The target, phage antitermination protein Q from Vibrionaceae (possibly one domain of it): MATPRKELDTLMEMWARWVHLGGVLPSSASLMEVMIANKGVMCFGSGGKKSPVVDSVEARIESALMALAEKKPVVAKVVRIHYGAIRLKGVAPEADQATIAHAMGVSLRTYRRYLAQGRDHINHSLGR

The starting design, a 64-residue minibinder: SMAKDMVDMYQEYYGDRILEPLLVPINILIRDAEAAGEKAKRTLELGKEMKRIVLERIAELEAQ

Predicted structure:
């Protein structure tokens, strides 16, 4: 059984892929647009695409981040950057936390605190 | 506005195609906020009624 943190990281990786794919999987037209945008790489979603897209975990995570951004926009931004949903200009996709924190103008300790706060918010929103 | 800034952010990062799918998490946000508001209204009304009763009973005791 995966640890609670690893389980959340898996969900967040699914969410990050979902938002990059335009939140649309798997209509055949949307599938073609995704393949073109990703140069033919089919993302992950074949196994999950048979579920109705009503209240998906990815949409719930995005909704939680929208709510978080209202009061704590920097925390929401840290989560989006950490899991690769958005990218900072001049920062490699695989950059470590210290590099990301530096680019954001915060200490590594503050970056980790914000990430923990964001994870806690998402877990709470998911009923976890 | 914050709402405009957030929608601008999504379009900047993901293109215009994000707009229609974005309605899904937006509708979840609205639904959850409405449910939370209804719960808060019920709790507020409970508190107001309890206060009214307590003040009535204090006044009754002071009149003795």
């Amino acid at each position: 059984m995966a640890t609670p943190r690893k389980e959340l990281d898996t969900l967040m990786e699914m969410w990050a892929r979902w938002v990059h794919l335009g939140g649309v999987l798997p209509s055949s037209a949307s599938l073609m647009e995704v393949m073109i945008a990703n140069k033919g790489v089919m993302c992950f979603g074949s196994g999950g695409k048979k579920s109705p897209v009503v209240d998906s975990v990815e949409a719930r995570i995005e909704s939680a981040l929208m709510a978080l951004a209202e009061k704590k926009p920097v925390v929401a931004k840290v989560v989006r950057i950490h899991y690769g949903a958005i990218r900072l200009k001049g920062v490699a996709p695989e950059a470590d936390q210290a590099t990301i924190a530096h680019a954001m103008g915060v200490s590594l300790r503050t970056y980790r605190r914000y990430l923990a706060q964001g994870r806690d918010h998402i877990n709470h929103s998911l009923g976890r | 506005s914050m709402a405009k800034d957030m929608v601008d952010m999504y379009q900047e990062y993901y293109g215009d195609r994000i707009l229609e799918p974005l309605l899904v998490p937006i509708n979840i946000l609205i639904r959850d906020a409405e449910a939370a508001g209804e719960k808060a209204k019920r709790t507020l009304e409970l508190g107001k009624e309890m206060k009214r009763i307590v003040l009535e009973r204090i006044a009754e005791l002071e009149a003795q």

The site on the target combined a helical surface, including Ala59, Glu62, Ser63 and Met66, with the stretch from Trp18 to Gly22 and a loop bearing Ala85 and Ile86. The binder met it with its first two helices. All structures and outcomes described here were computed, and no binding was measured. Each mutant was compared with the best design up to that point, called the baseline.

The first mutation, P21Q, replaced a proline in the binder's second helix that lay against the target's Gly22, Gly23 and Val24. The mutant was predicted to bind better and became the baseline. Gln21 rested against Trp18 and Gly22 and hydrogen-bonded to the Trp18 backbone, while the binder's Arg17 gained a bond to the backbone of Val19. These bonds probably outweighed the contacts lost by the binder's Ile18 and Leu22.

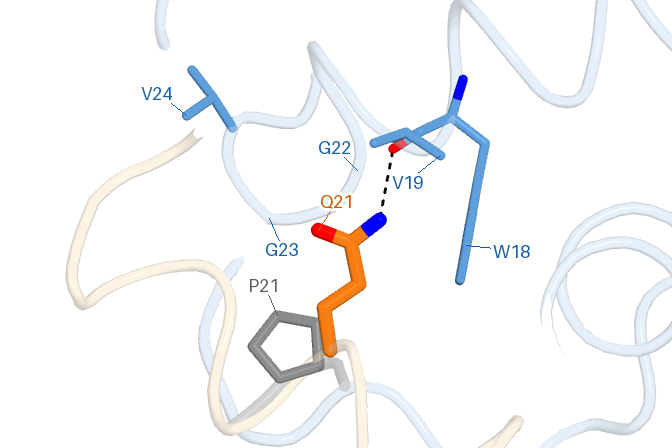
P21Q beside target residues Trp18, Val19 and Gly22 to Val24, with the old side chain gray, the new one orange and the target blue. Only one of the repeated predictions is pictured each time, with dashes for its possible hydrogen bonds; some don't hold up in repeat predictions, and the text doesn't count them.

In this baseline, Arg17 hydrogen-bonded to the target backbone at both Val19 and His20. R17Y, which put a tyrosine there, came out behind in the prediction. Tyr17 made no lasting contact, and new packing by the binder's Tyr14 and Val24 did not compensate. Arginine's long, flexible side chain and multiple hydrogen-bond donors likely suited this backbone better than a rigid ring.

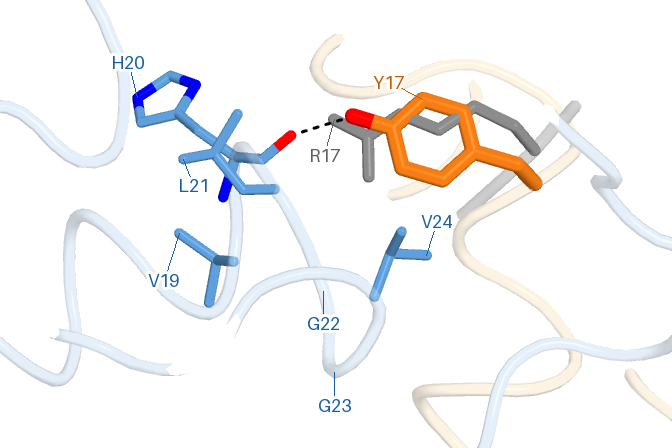
R17Y and the target stretch from Val19 to Val24.

M9F altered a first-helix methionine that had no persistent contact with the target. The mutant ranked about level with the baseline and was not kept. Phe9 did reach the target's Arg80 and Ile86, but the added contact brought no evident gain.

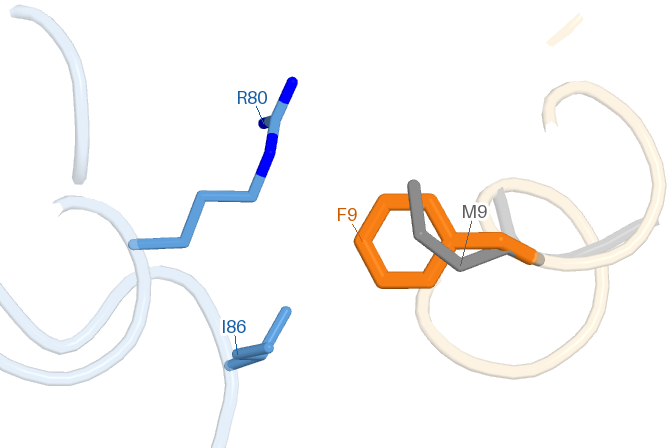
M9F with the target's Arg80 and Ile86.

Pro25, in the second helix, nestled among the target's Trp18, Ala59, Glu62, Ser63 and Met66, and its backbone hydrogen-bonded to Ser63. With P25R, the design was predicted to bind far worse, and it could not be placed reliably on the target. A long, charged side chain probably could not fit where the compact proline ring had sat.

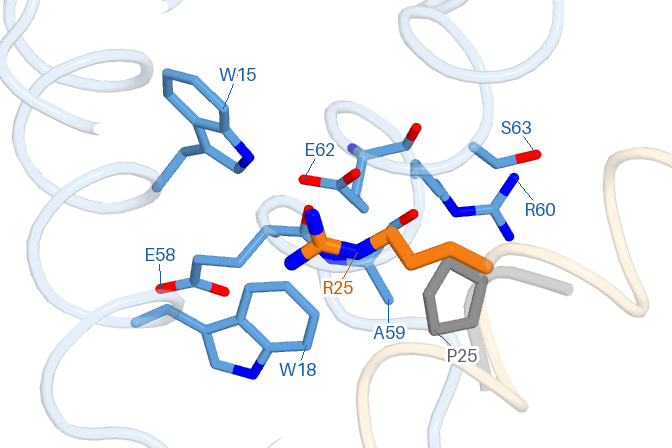
P25R laid onto the earlier design's pose, among target residues including Trp18, Ala59, Glu62 and Ser63.

I18Q made a polar residue of a second-helix isoleucine that only grazed the target's Val19. This mutant underperformed by a wide margin in silico. Gln18 brushed Val19 through Gly22 and the binder's Gln21 gained a bond to the Gly23 backbone, but Arg17 lost its backbone bonds. Ile18 may therefore have helped to position its neighbor.

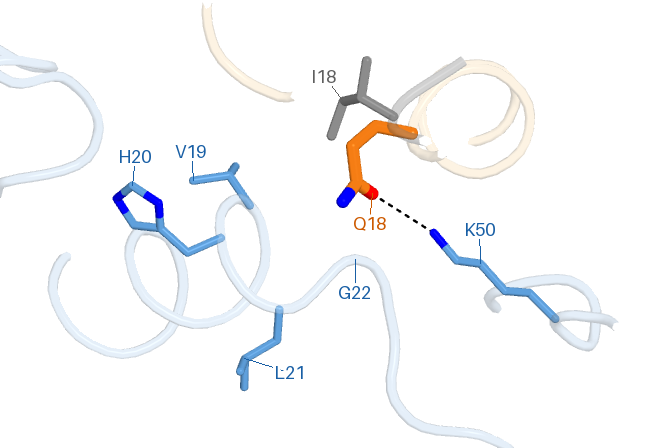
I18Q near the target's Val19 to Gly22 and Lys50.

Tyr10, in the first helix, hydrogen-bonded to the target's Glu62 and Arg80 and lay against them and Met66. Changing it to tryptophan, Y10W, gave a design that ranked lower. Trp10 still touched Met66 and Arg80 but formed neither hydrogen bond, and a new bond from the binder's Tyr13 to the Arg87 backbone did not make up the difference. The tyrosine hydroxyl, able both to donate and to accept, seemed well matched to this charged pair.

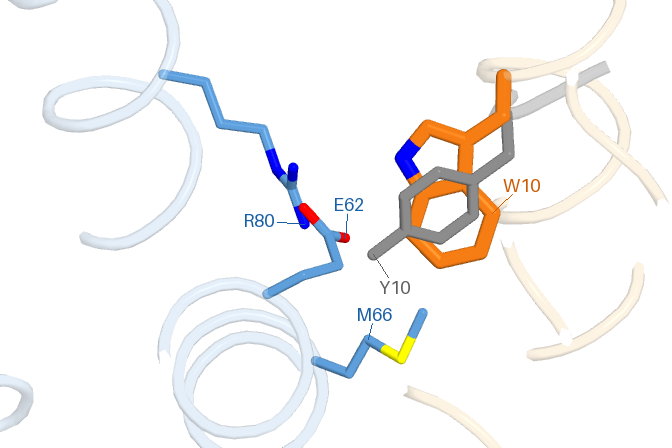
Y10W with the target's Glu62, Met66 and Arg80.

P25I put a branched hydrophobic residue in place of the proline seated between the target's Trp18 and the helix carrying Ser63. It came out far behind in the prediction, with no dependable binding arrangement. Since this substitute was uncharged, size or backbone shape seemed a likelier problem at this position than charge alone.

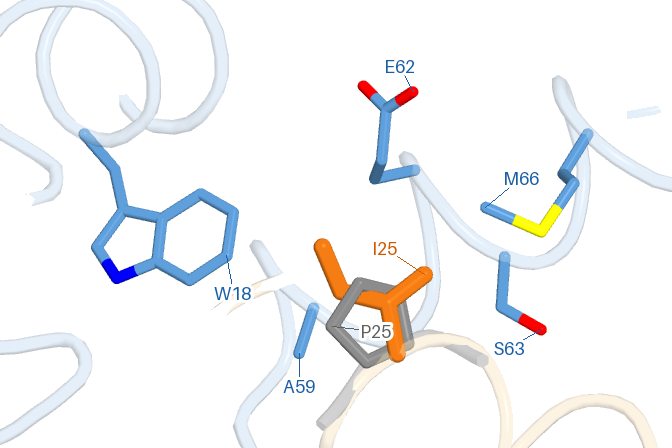
P25I amid the target's Trp18, Ala59, Glu62, Ser63 and Met66.

Q21I exchanged the glutamine bonded to the target's Trp18 backbone for isoleucine. The mutant was predicted to bind worse. Ile21 kept the packing against Trp18 and Gly22 but could not form the hydrogen bond, and Arg17 lost its bond to Val19. Although the binder's Asp32 gained a salt bridge to Arg60, the backbone bonds apparently mattered more.

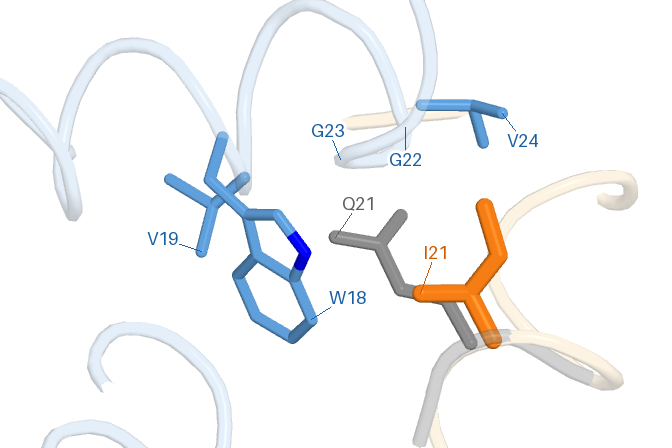
Q21I beside the target's Trp18, Val19 and Gly22 to Val24.

Q21E kept the shape of that same Trp18-bonded glutamine while turning its amide into a carboxylate. The design ranked far lower, and its position on the target became uncertain. Charged glutamate has no side-chain hydrogen to donate, so it may have set a negative charge against a backbone carbonyl that the amide had satisfied.

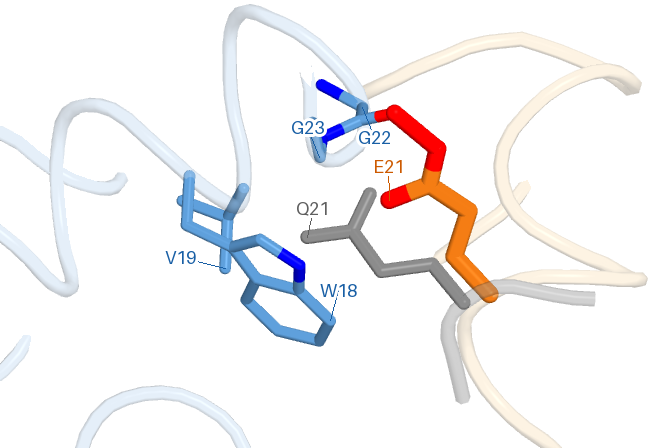
Q21E with the target's Trp18, Val19, Gly22 and Gly23.

Near the start of the first helix, Met2 leaned on the target's Glu70. M2Q made essentially no difference to the prediction and was not carried forward. Gln2 preserved the contact and added a hydrogen bond to the Glu70 backbone. At a helix end, where water probably competed for it, such a bond may have been worth little.

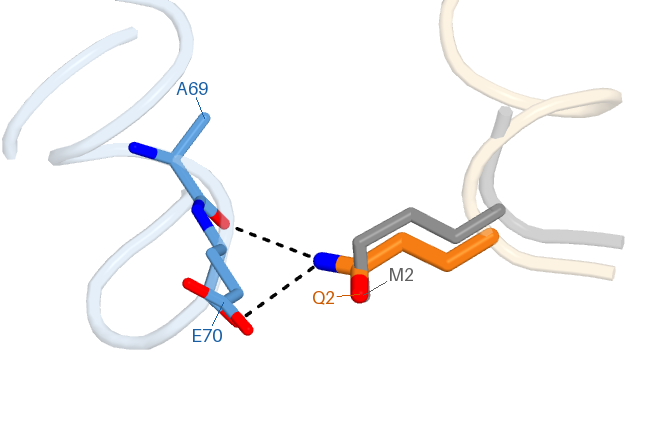
M2Q next to the target's Ala69 and Glu70.

Q21F offered an aromatic ring in place of the glutamine that touched the target's Trp18 and Gly22. It underperformed the baseline in silico. Phe21 contacted Trp18, Val19 and Gly22, and the binder's Tyr14 and Ile18 gained packing, but the backbone bonds of both Gln21 and Arg17 disappeared. Proline, isoleucine, glutamate and phenylalanine all lacked a side-chain donor, which plausibly explained why each trailed glutamine.

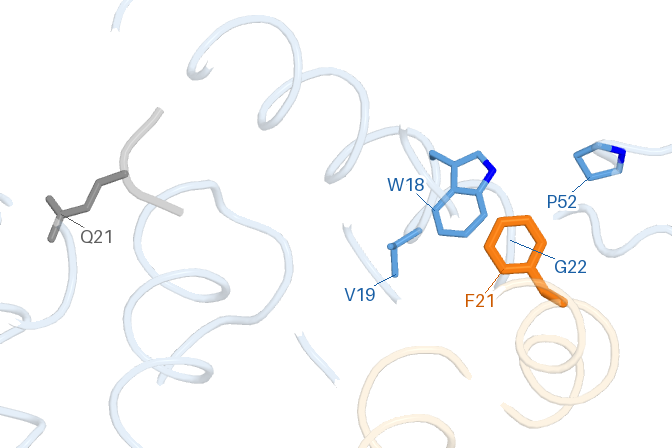
Q21F, with the old binder laid onto the new pose, near the target's Trp18, Val19, Gly22 and Pro52.

P25F introduced a phenylalanine where proline fitted against the target's Trp18, Ala59 and Met66. Predicted binding was far worse, and no trustworthy complex emerged. Charged, branched and aromatic replacements had now behaved alike, suggesting a need for proline's small size, its effect on the helix, or both.

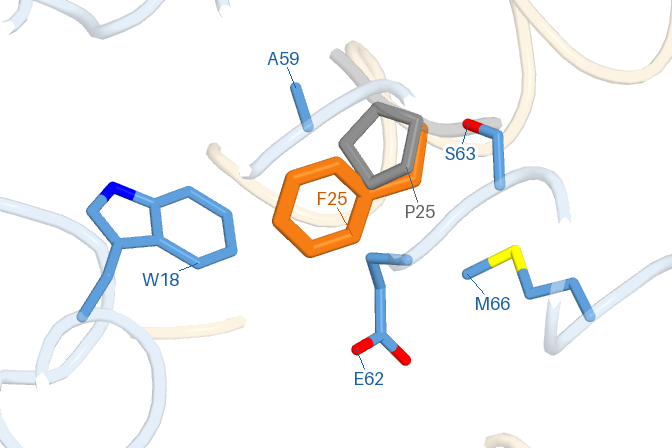
P25F among the target's Trp18, Ala59, Glu62, Ser63 and Met66.

V24K placed a lysine at a second-helix position where valine touched the target's Val53 and Ala59. The mutant came out roughly even, and the baseline stood. Lys24 only skimmed Ala59, so the valine's packing seemed to have contributed little.

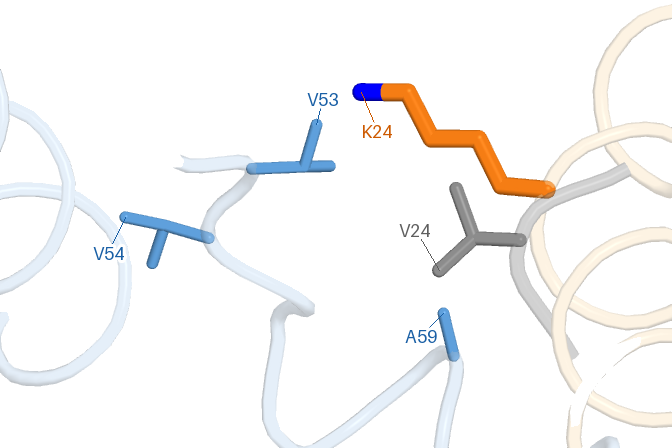
V24K with the target's Val53, Val54 and Ala59.

Y10L substituted leucine for the tyrosine that bridged the target's Glu62 and Arg80. This design ranked lower. Leu10 scarcely reached either residue, and the binder's Met6 and Leu29 lost contact with Met66. Both leucine and tryptophan gave up the hydrogen bonds, supporting the inference that hydrophobic bulk alone was insufficient here.

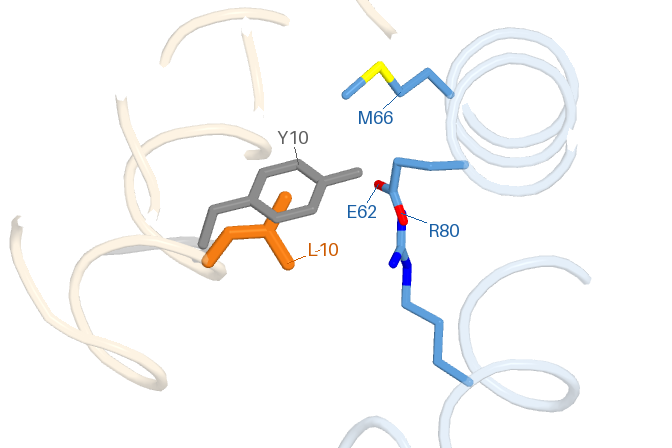
Y10L facing the target's Glu62, Met66 and Arg80.

R42K exchanged one positive side chain for another in the third helix, where Arg42 had no stable contact with the target. The mutant was predicted to bind far better and became the new baseline. Lys42 itself made only slight contact with Glu70, but the binder's Leu46 now met Glu70 and its Met50 met Met66. The third helix may have settled closer to the target, although the contacts did not reveal why lysine would cause this.

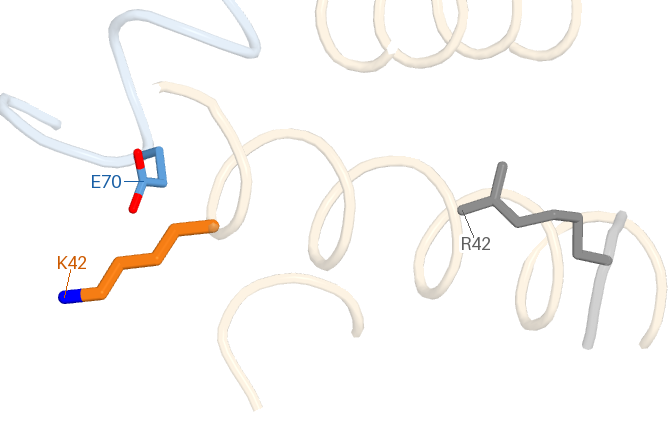
R42K, with the old binder laid onto the new pose, near the target's Glu70.

Tyr13, in the first helix, lay against the target's Ile86. Y13R, made on the new baseline, came out far behind in the prediction and was discarded. Arg13 still touched Ile86, so the contacts alone did not account for the drop. An aromatic ring may have covered this hydrophobic residue better, and a positive charge may have been unwelcome near the target's Arg87.

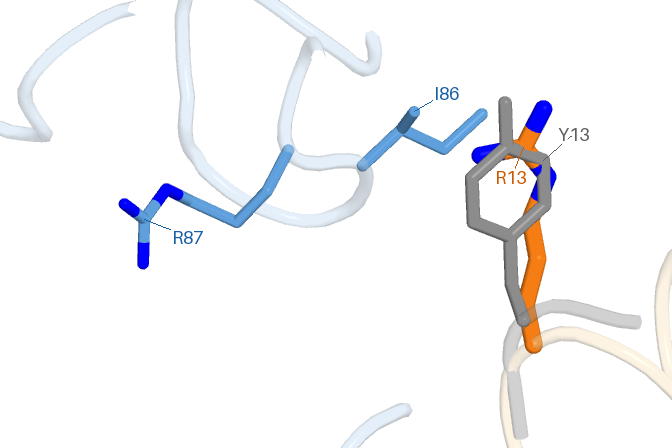
Y13R beside the target's Ile86 and Arg87.

The best design carried P21Q and R42K and ranked far above the starting design, with a confidently predicted interface.

Its sequence: SMAKDMVDMYQEYYGDRILEQLLVPINILIRDAEAAGEKAKKTLELGKEMKRIVLERIAELEAQ

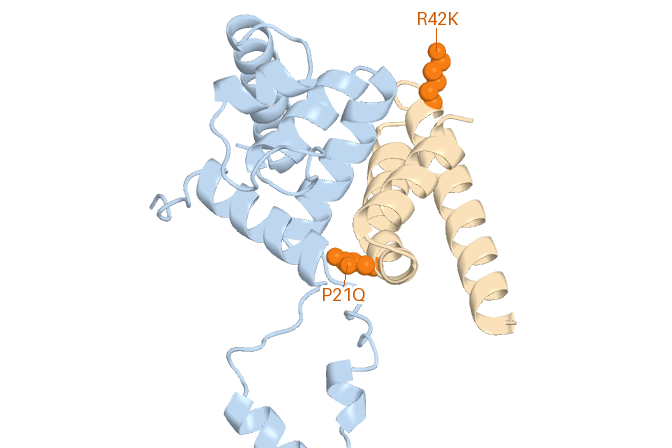
The final complex, with the target pale blue, the binder pale orange and the side chains that differ from the start shown as orange spheres.

For this target, the predictions favored proline at binder position 25, seated between Trp18 and the helix bearing Ala59 to Met66. They favored hydrogen-bond donors for the target backbone from Trp18 to His20, supplied by the binder's Gln21 and Arg17, with the hydrophobic Ile18 retained beside them. In the first helix they preferred Tyr10 to bridge the target's Glu62 and Arg80, and the aromatic Tyr13 against Ile86. Lysine was preferred to arginine at position 42, accompanied by hydrophobic contacts from the third helix. The single substitutions tried at positions 2, 9 and 24 mattered little.

The predictions disfavored larger side chains at binder position 25, acidic or hydrophobic ones at 21, glutamine at 18 and arginine at 13. They also disfavored trading the hydrogen bonds at positions 10, 17 and 21 for packing alone.